Ranking minibinder variants against a Streptomyces transposase

The binder covers a surface of short strands, flanking loops and part of a helix on an IS5 family transposase from Streptomyces, where hydrophobic side chains lie among charged ones. It is a 90-residue minibinder that meets this surface mainly through helices 1 and 4. All structures and outcomes here come from computation, and none has been measured.

Target sequence: MYAPASRSALAGASLLVLLPAFFRRWRENGLVREFHDRLRTRVRETLGRDAAPTAGVIDSQSVKADAVVGADSRGFDGGKLVNGRKRHVVVDTLGLLLGVMVTAADTGDRTAAHVLLGQVADVHHRLELVWADGGYTGSLVEHCLTTLALVLAIVKRSDDMRGFVVLPKRWIVERFFAHLMRTRRLVRDFERRTASAEAMVYWSMTLLMTRRLARPAPGRE

Starting binder: MISAEMRRRLRIFLRAFEELYGGDMTEELAEILEENFRMVEEGEDFDELIARARRGVEETEEPDNRGFRAFILQVFELFKRLAEHLERNA

The predicted pose of the binder on its target:
């Protein structure tokens, strides 16, 4: 049984042919992020949350880089044994993206968090608390509180916590990264520029949110 | 002392915890935090609160309970840091 040609034509090739500069302009003008942010607000409201988040979670993911990635934005993450880049993210308590920053994989998490948390705080004015693991401790904690009015809540794994694990925060970020890895363009970093890599993350989350909003709610009008 | 700003931040913390862990655990956490922070309002400083919480962790052998007490200890340390910040910027 052959699928209609219109579905194949809409899947990608027709859009790229008809609007050859559309993705470049959309990426370069920040339209992907703006559209993403509006969808996030809608998804939060449909789930009974305030439009603006008050809490988030920060983490990072190391990914292998394709050959197109230049040496000036590629590095080796010795802790995870990955040659490539890092995706530093802040997500809300639903796992929806608040901000992303892509760096060489040898950039420290605290160094990137200084920049990323500043960017997120500047856009998300109701955000007051970000949960983090012990990799984000140190002077960053005081910086967030004094400069950003943001409480960086460090929850360290310790021997005393073997019986009580703060799993939901970790599951939220782990599910976020697992979603990114199911997106073909994100299984590695395929983008020459880090800004393009960041845009692909926003695009992946945009597709996720549009699918969630398009599903009919069981038993709802 | 639990200032109005500290109470506001406590509510944000508890809301975030509820979104992650559900209402039953949040209710238990809120009762514990409110009782202990009331002691701070009545004259106990955060250092005494933290010392008592640390001893509770050390004396508890059951893993789930010990873990929950260790989490509470980290919350007390967080709010101590917040209180010191607010006093310096008052």
């Amino acid at each position: 049984m052959y699928a209609p040609a219109s579905r194949s034509a809409l899947a990608g090739a027709s859009l790229l042919v008809l609007l050859p500069a559309f993705f470049r302009r959309w990426r370069e003008n920040g339209l992907v992020r703006e559209f993403h942010d509006r969808l996030r607000t809608r998804v939060r409201e449909t789930l009974g949350r305030d439009a603006a988040p008050t809490a988030g979670v920060i983490d990072s993911q190391s990914v292998k880089a394709d050959a197109v990635v230049g040496a000036d934005s590629r590095g080796f993450d010795g802790g995870k044994l990955v040659n490539g880049r890092k995706r530093h993210v802040v997500v809300d308590t639903l796992g929806l993206l608040l901000g992303v920053m892509v760096t060489a994989a040898d950039t420290g998490d605290r160094t990137a968090a200084h920049v990323l948390l500043g960017q997120v705080a500047d856009v998300h004015h109701r955000l007051e608390l970000v949960w983090a693991d012990g990799g984000y401790t140190g002077s960053l904690v005081e910086h967030c509180l004094t400069t950003l009015a943001l409480v960086l809540a460090i929850v360290k794994r310790s021997d005393d916590m073997r019986g009580f694990v703060v799993l939901p925060k970790r599951w939220i970020v782990e599910r976020f990264f697992a979603h990114l890895m199911r997106t073909r363009r994100l299984v590695r970093d395929f983008e020459r520029r880090t800004a393009s890599a960041e845009a692909m993350v926003y695009w992946s989350m945009t597709l996720l949110m549009t699918r969630r909003l398009a599903r009919p709610a069981p038993g709802r009008e | 002392m639990i200032s109005a700003e500290m109470r506001r931040r406590l509510r944000i913390f508890l809301r975030a915890f509820e979104e992650l862990y559900g209402g039953d655990m949040t209710e238990e956490l809120a009762e514990i935090l409110e009782e202990n922070f009331r002691m701070v309002e009545e004259g106990e400083d955060f250092d005494e609160l933290i010392a008592r919480a640390r001893r509770g962790v050390e004396e508890t052998e059951e893993p789930d309970n010990r873990g929950f007490r260790a989490f509470i200890l980290q919350v007390f340390e967080l709010f101590k840091r917040l209180a010191e910040h607010l006093e310096r910027n008052a």

Every replacement is in the binder, and each variant is compared with its parent, the best design so far.

1. What does Y21V+F71N do to the starting design? It is predicted to boost binding and becomes the parent. In helix 1, Tyr21 lay against target Val166 and Pro168, whereas valine only grazes Pro168. In helix 4, Phe71 packed against target Trp131, Met161 and Phe164, whereas asparagine brushes Trp131 and Ile154 through Lys156. Elsewhere, contacts with target Asp160 and Phe164 are lost, and binder Gln74 gains a hydrogen bond to the target's Ile154 backbone. Smaller side chains may let the binder settle differently, but neither replacement can be credited alone.

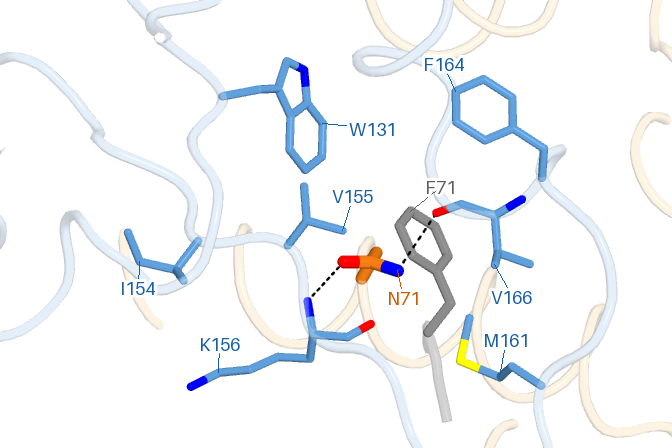
F71N is shown with the old side chain gray, the new one orange, and target residues including Trp131, Lys156 and Phe164 blue. These views use one predicted model apiece and draw its polar contacts as dashes; some don't hold up in repeat predictions, and the text doesn't count them.

2. How does I12K, in helix 1, fare? Predicted binding is essentially unchanged, so the parent stays. Isoleucine touched target Thr54, while lysine leans on target Glu128. Binder Ala16 takes up the Thr54 contact, but binder Arg8 loses its salt bridge to Glu128 and binder Phe13 leaves target Trp131. The gains and losses may cancel.

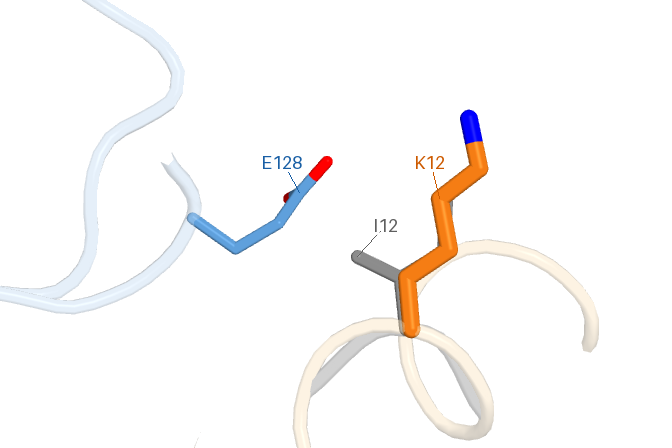
I12K appears beside target Glu128, with the old binder laid onto the new pose.

3. Does L82I, in helix 4, help or hurt? It is expected to hurt greatly and is dropped. Leu82 rests against target Leu145 and Ala149, and with isoleucine the binder cannot be placed reliably. Branching nearer the backbone may suit both this patch and the helix less well.

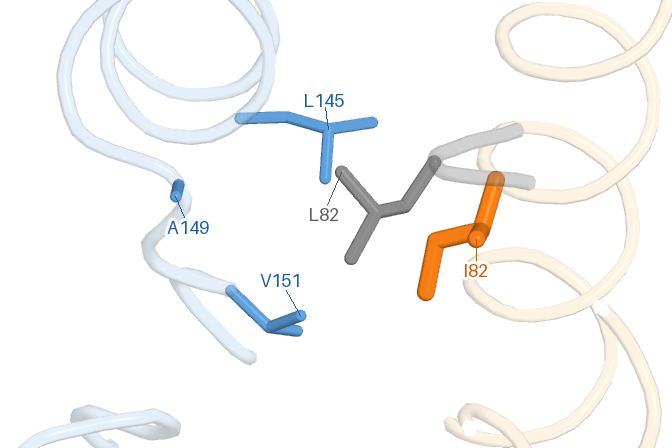
L82I is shown with target Leu145, Ala149 and Val151.

4. What follows from F17Y+R81F? The pair is predicted to diminish binding sharply, and the parent stands. Phe17 in helix 1 met target Trp131, while Arg81 in helix 4 formed a salt bridge with target Glu142 and touched Leu145. The variant has no dependable pose. An added hydroxyl at a hydrophobic contact, the lost charge, or both could be responsible.

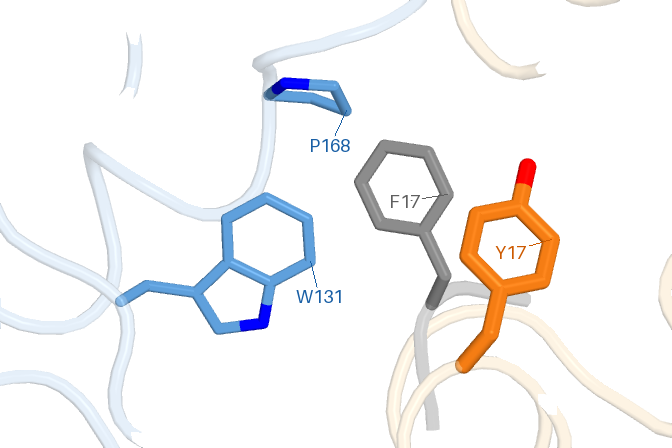
F17Y is shown with target Trp131 and Pro168.

5. How does H85F, in helix 4, compare? It is expected to hurt badly and is set aside. His85 lay against target Thr146 and hydrogen-bonded to its backbone. Phenylalanine's ring cannot make that bond, which may be why the binder's placement becomes uncertain.

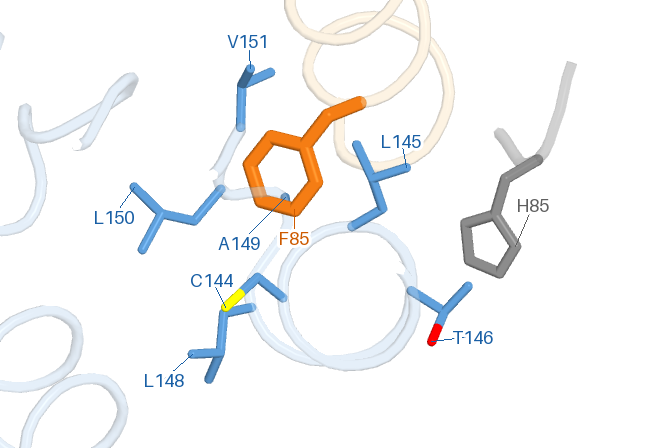
H85F is laid onto the parent's pose near target Leu145 and Thr146.

6. What is the effect of R9L, in helix 1? It is predicted to diminish binding greatly, so arginine stays. Arg9 packed against target Glu128, and the variant yields no trustworthy arrangement. A long, positive side chain plausibly suits that acidic neighbor better than leucine does.

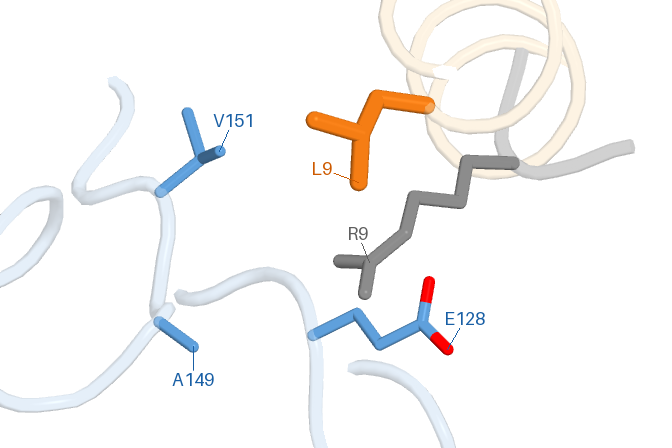
R9L is shown with target Glu128, Ala149 and Val151.

7. Where does R66Q, in helix 4, rank? Expected to hurt severely, it falls far below the parent and is discarded. Arg66 has no stable target contact in the parent, and the variant's pose is unresolved, so contacts do not explain the result.

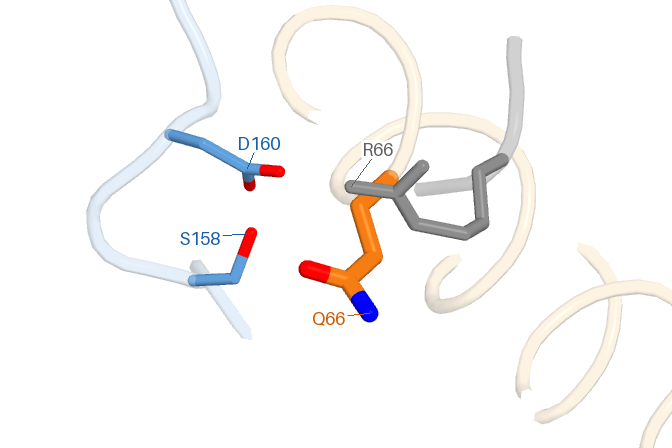
R66Q is laid onto the parent's pose near target Ser158 and Asp160.

8. What about R66Y at the same position? This too is predicted to diminish binding greatly, and Arg66 remains. Again no reliable pose emerges. Both replacements remove a positive charge, so longer-range attraction to target Asp160 might matter, though this is only an inference.

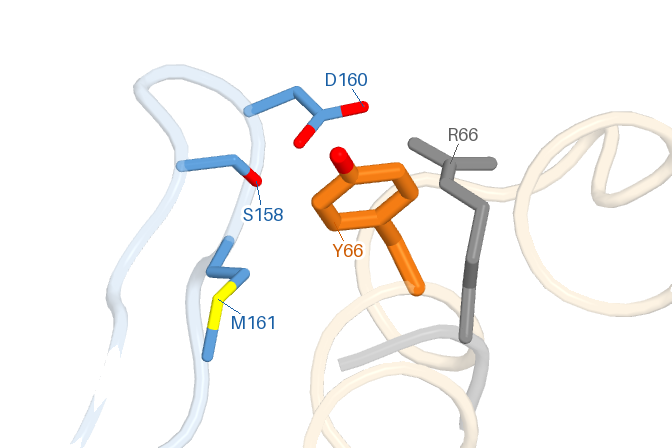
R66Y is laid onto the parent's pose near target Ser158, Asp160 and Met161.

9. What happens with E19Y+P63W? The combination is expected to hurt heavily and is not kept. Glu19 in helix 1 formed a salt bridge with target Arg49, while Pro63 in helix 4 had no lasting target contact. With the variant's position unclear, losing the charge pair cannot be separated from exchanging a rigid proline for a bulky ring.

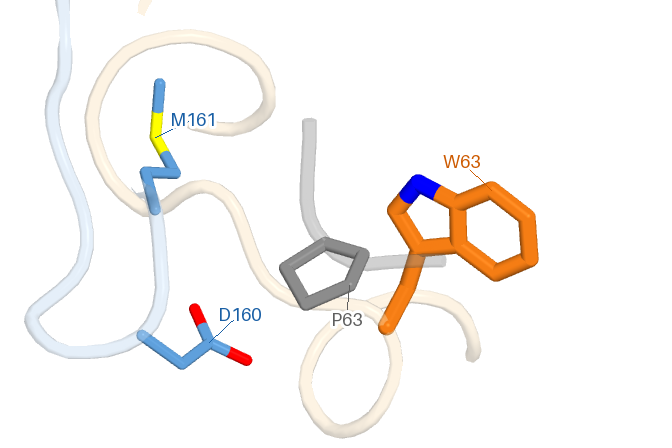
P63W is laid onto the parent's pose near target Asp160 and Met161.

10. How does P63Y+Q74Y, both in helix 4, turn out? It is predicted to diminish binding steeply, leaving the parent in place. Pro63 had no regular partner, but Gln74 hydrogen-bonded to the target's Ile154 backbone. No convincing complex is modelled. Tyrosine may fit poorly against that backbone, although losing the proline could also explain both this variant and the previous one.

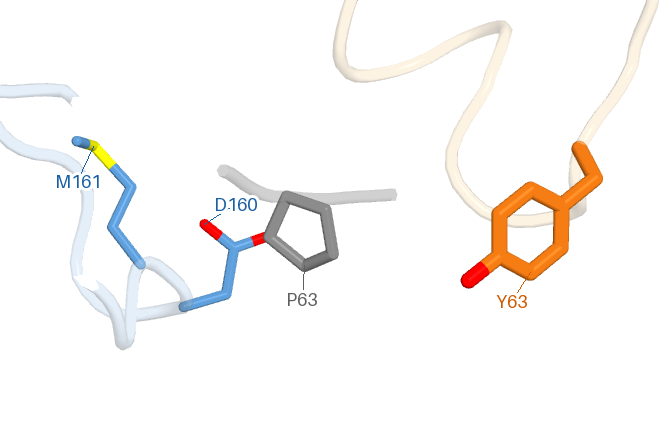
P63Y is laid onto the parent's pose near target Asp160 and Met161.

11. Does F17L+N71Y help or hurt? It is expected to hurt and is left behind. Leu17 scarcely reaches target Trp131, against which phenylalanine packed. Tyr71 replaces asparagine's light contacts with a hydrogen bond to Trp131 and packing against target Trp131 and Val155, but binder Gln74 loses its bond to the target's Ile154 backbone. The new contacts apparently fail to repay the losses, and either replacement could be at fault.

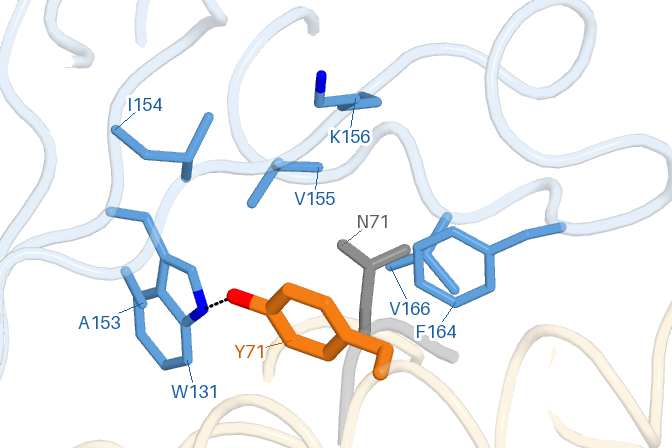
N71Y is shown with target residues including Trp131, Ile154 and Val155.

12. What does F13Q do in helix 1? It is predicted to boost binding greatly and is carried forward. Phe13 packed against target Leu129 and Trp131. Glutamine keeps the Leu129 contact and hydrogen-bonds to target Glu128 and the Thr54 backbone. Binder Asn71 and Gln74 gain packing against target Lys156, and Gln74 against target Ala153, although binder Arg8 loses its salt bridge to Glu128. The amide probably satisfies polar groups that a phenyl ring could not.

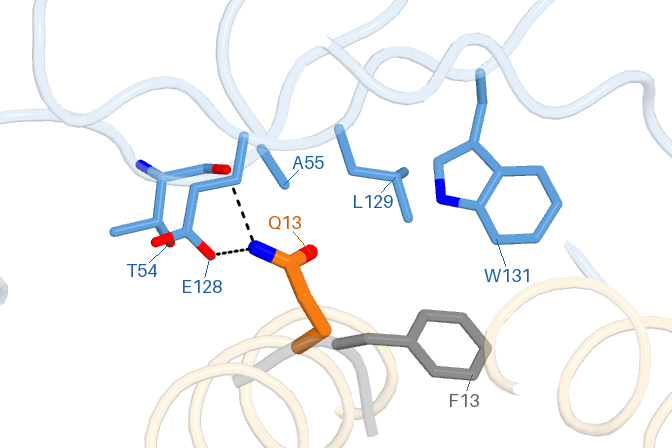
F13Q is shown with target residues including Thr54, Glu128, Leu129 and Trp131.

13. How does I12T, next door, fare? It is expected to help, and this variant becomes the parent. Threonine touches target Thr54 just as isoleucine did. Binder His85 gains contact with target Leu145, while binder Glu5 approaches the like-charged target Glu128. These contacts do not clearly explain the gain, though a small polar residue may suit this loop.

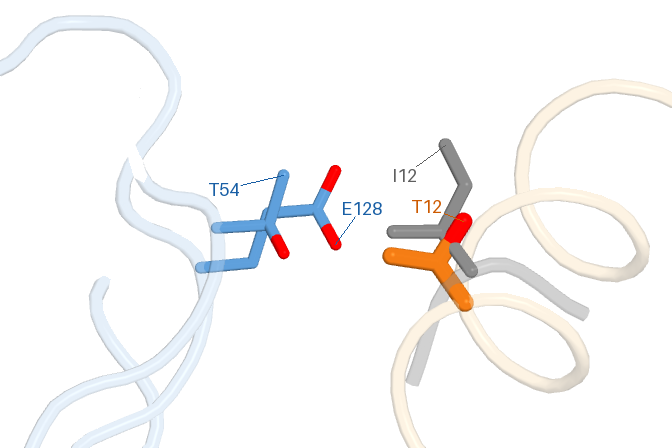
I12T is shown with target Thr54 and Glu128.

14. What comes of L20Y, in helix 1? It is predicted to diminish binding sharply, so leucine is retained. Leu20 sat against target Thr93, whereas tyrosine finds no consistent partner. The binder shifts, its Phe68 leaving target Val166 and its Asn71 losing a hydrogen bond to the target's Lys156 backbone. The ring is probably too large for this spot.

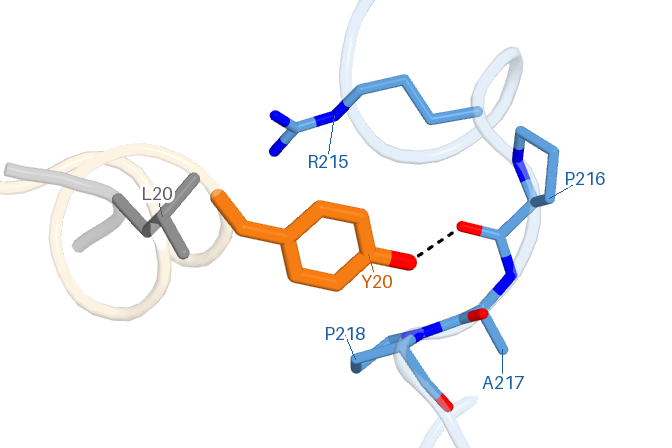
L20Y appears with target Arg215 through Pro218, the old binder laid onto the new pose.

15. Where does L78I, in helix 4, rank? It is expected to hurt greatly and is not adopted. Both side chains touch target Val151 and Ala153, yet the pose moves. Binder Glu19 picks up target Arg44 and Leu94, while binder Gln13 loses its bond to target Glu128 and binder Phe68 leaves target Val166. Side-chain shape here seems to influence how the whole binder sits.

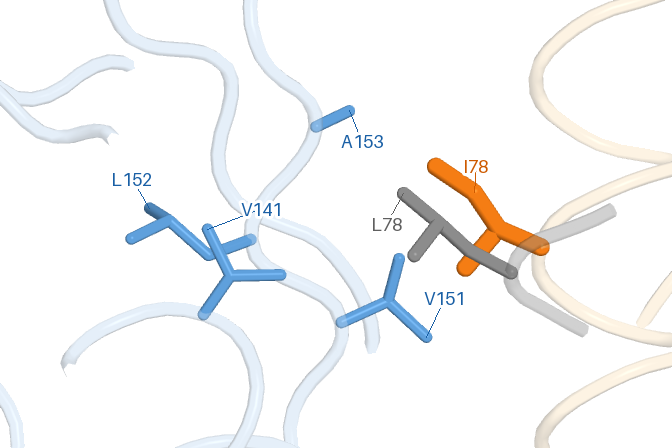
L78I is shown with target Val141, Val151, Leu152 and Ala153.

The best design overall carries I12T+F13Q+Y21V+F71N. It is predicted to bind far better than the start, with a confidently modelled interface.

Final binder: MISAEMRRRLRTQLRAFEELVGGDMTEELAEILEENFRMVEEGEDFDELIARARRGVEETEEPDNRGFRANILQVFELFKRLAEHLERNA

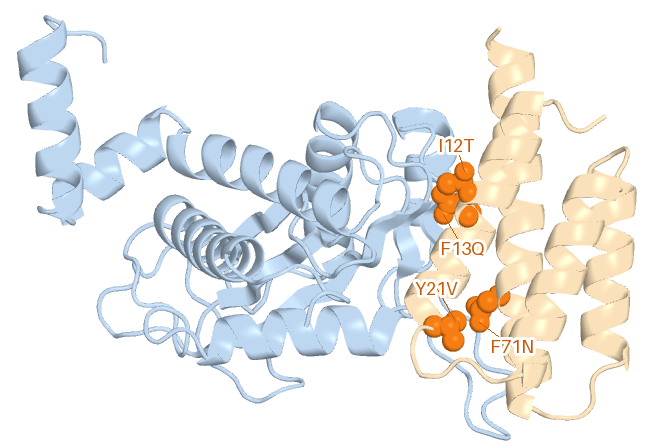
The final complex shows the target in pale blue and the binder in pale orange, with side chains that differ from the start as orange spheres.

The predictions favor a binder that combines hydrophobic packing with hydrogen bonds to the target's backbone. Amides at binder positions 13, 71 and 74 reach the backbone of target Thr54, Lys156 and Ile154, respectively, and histidine at 85 reaches that of target Thr146. Binder Phe17 and Val75 cover target Trp131, while binder leucines 20, 78 and 82 meet target Thr93, Val151 and Leu145. Charged binder residues Arg8, Glu19 and Arg81 pair with target Glu128, Arg49 and Glu142 in the final model.

On the binder, the predictions also favor threonine at 12 and keeping arginine at 9 and 66. They disfavor isoleucine at 78 or 82, tyrosine at 20 and phenylalanine at 85. New aromatic side chains at 17, 19, 63, 71, 74 and 81 also deserve caution, although these were tried only in pairs of replacements.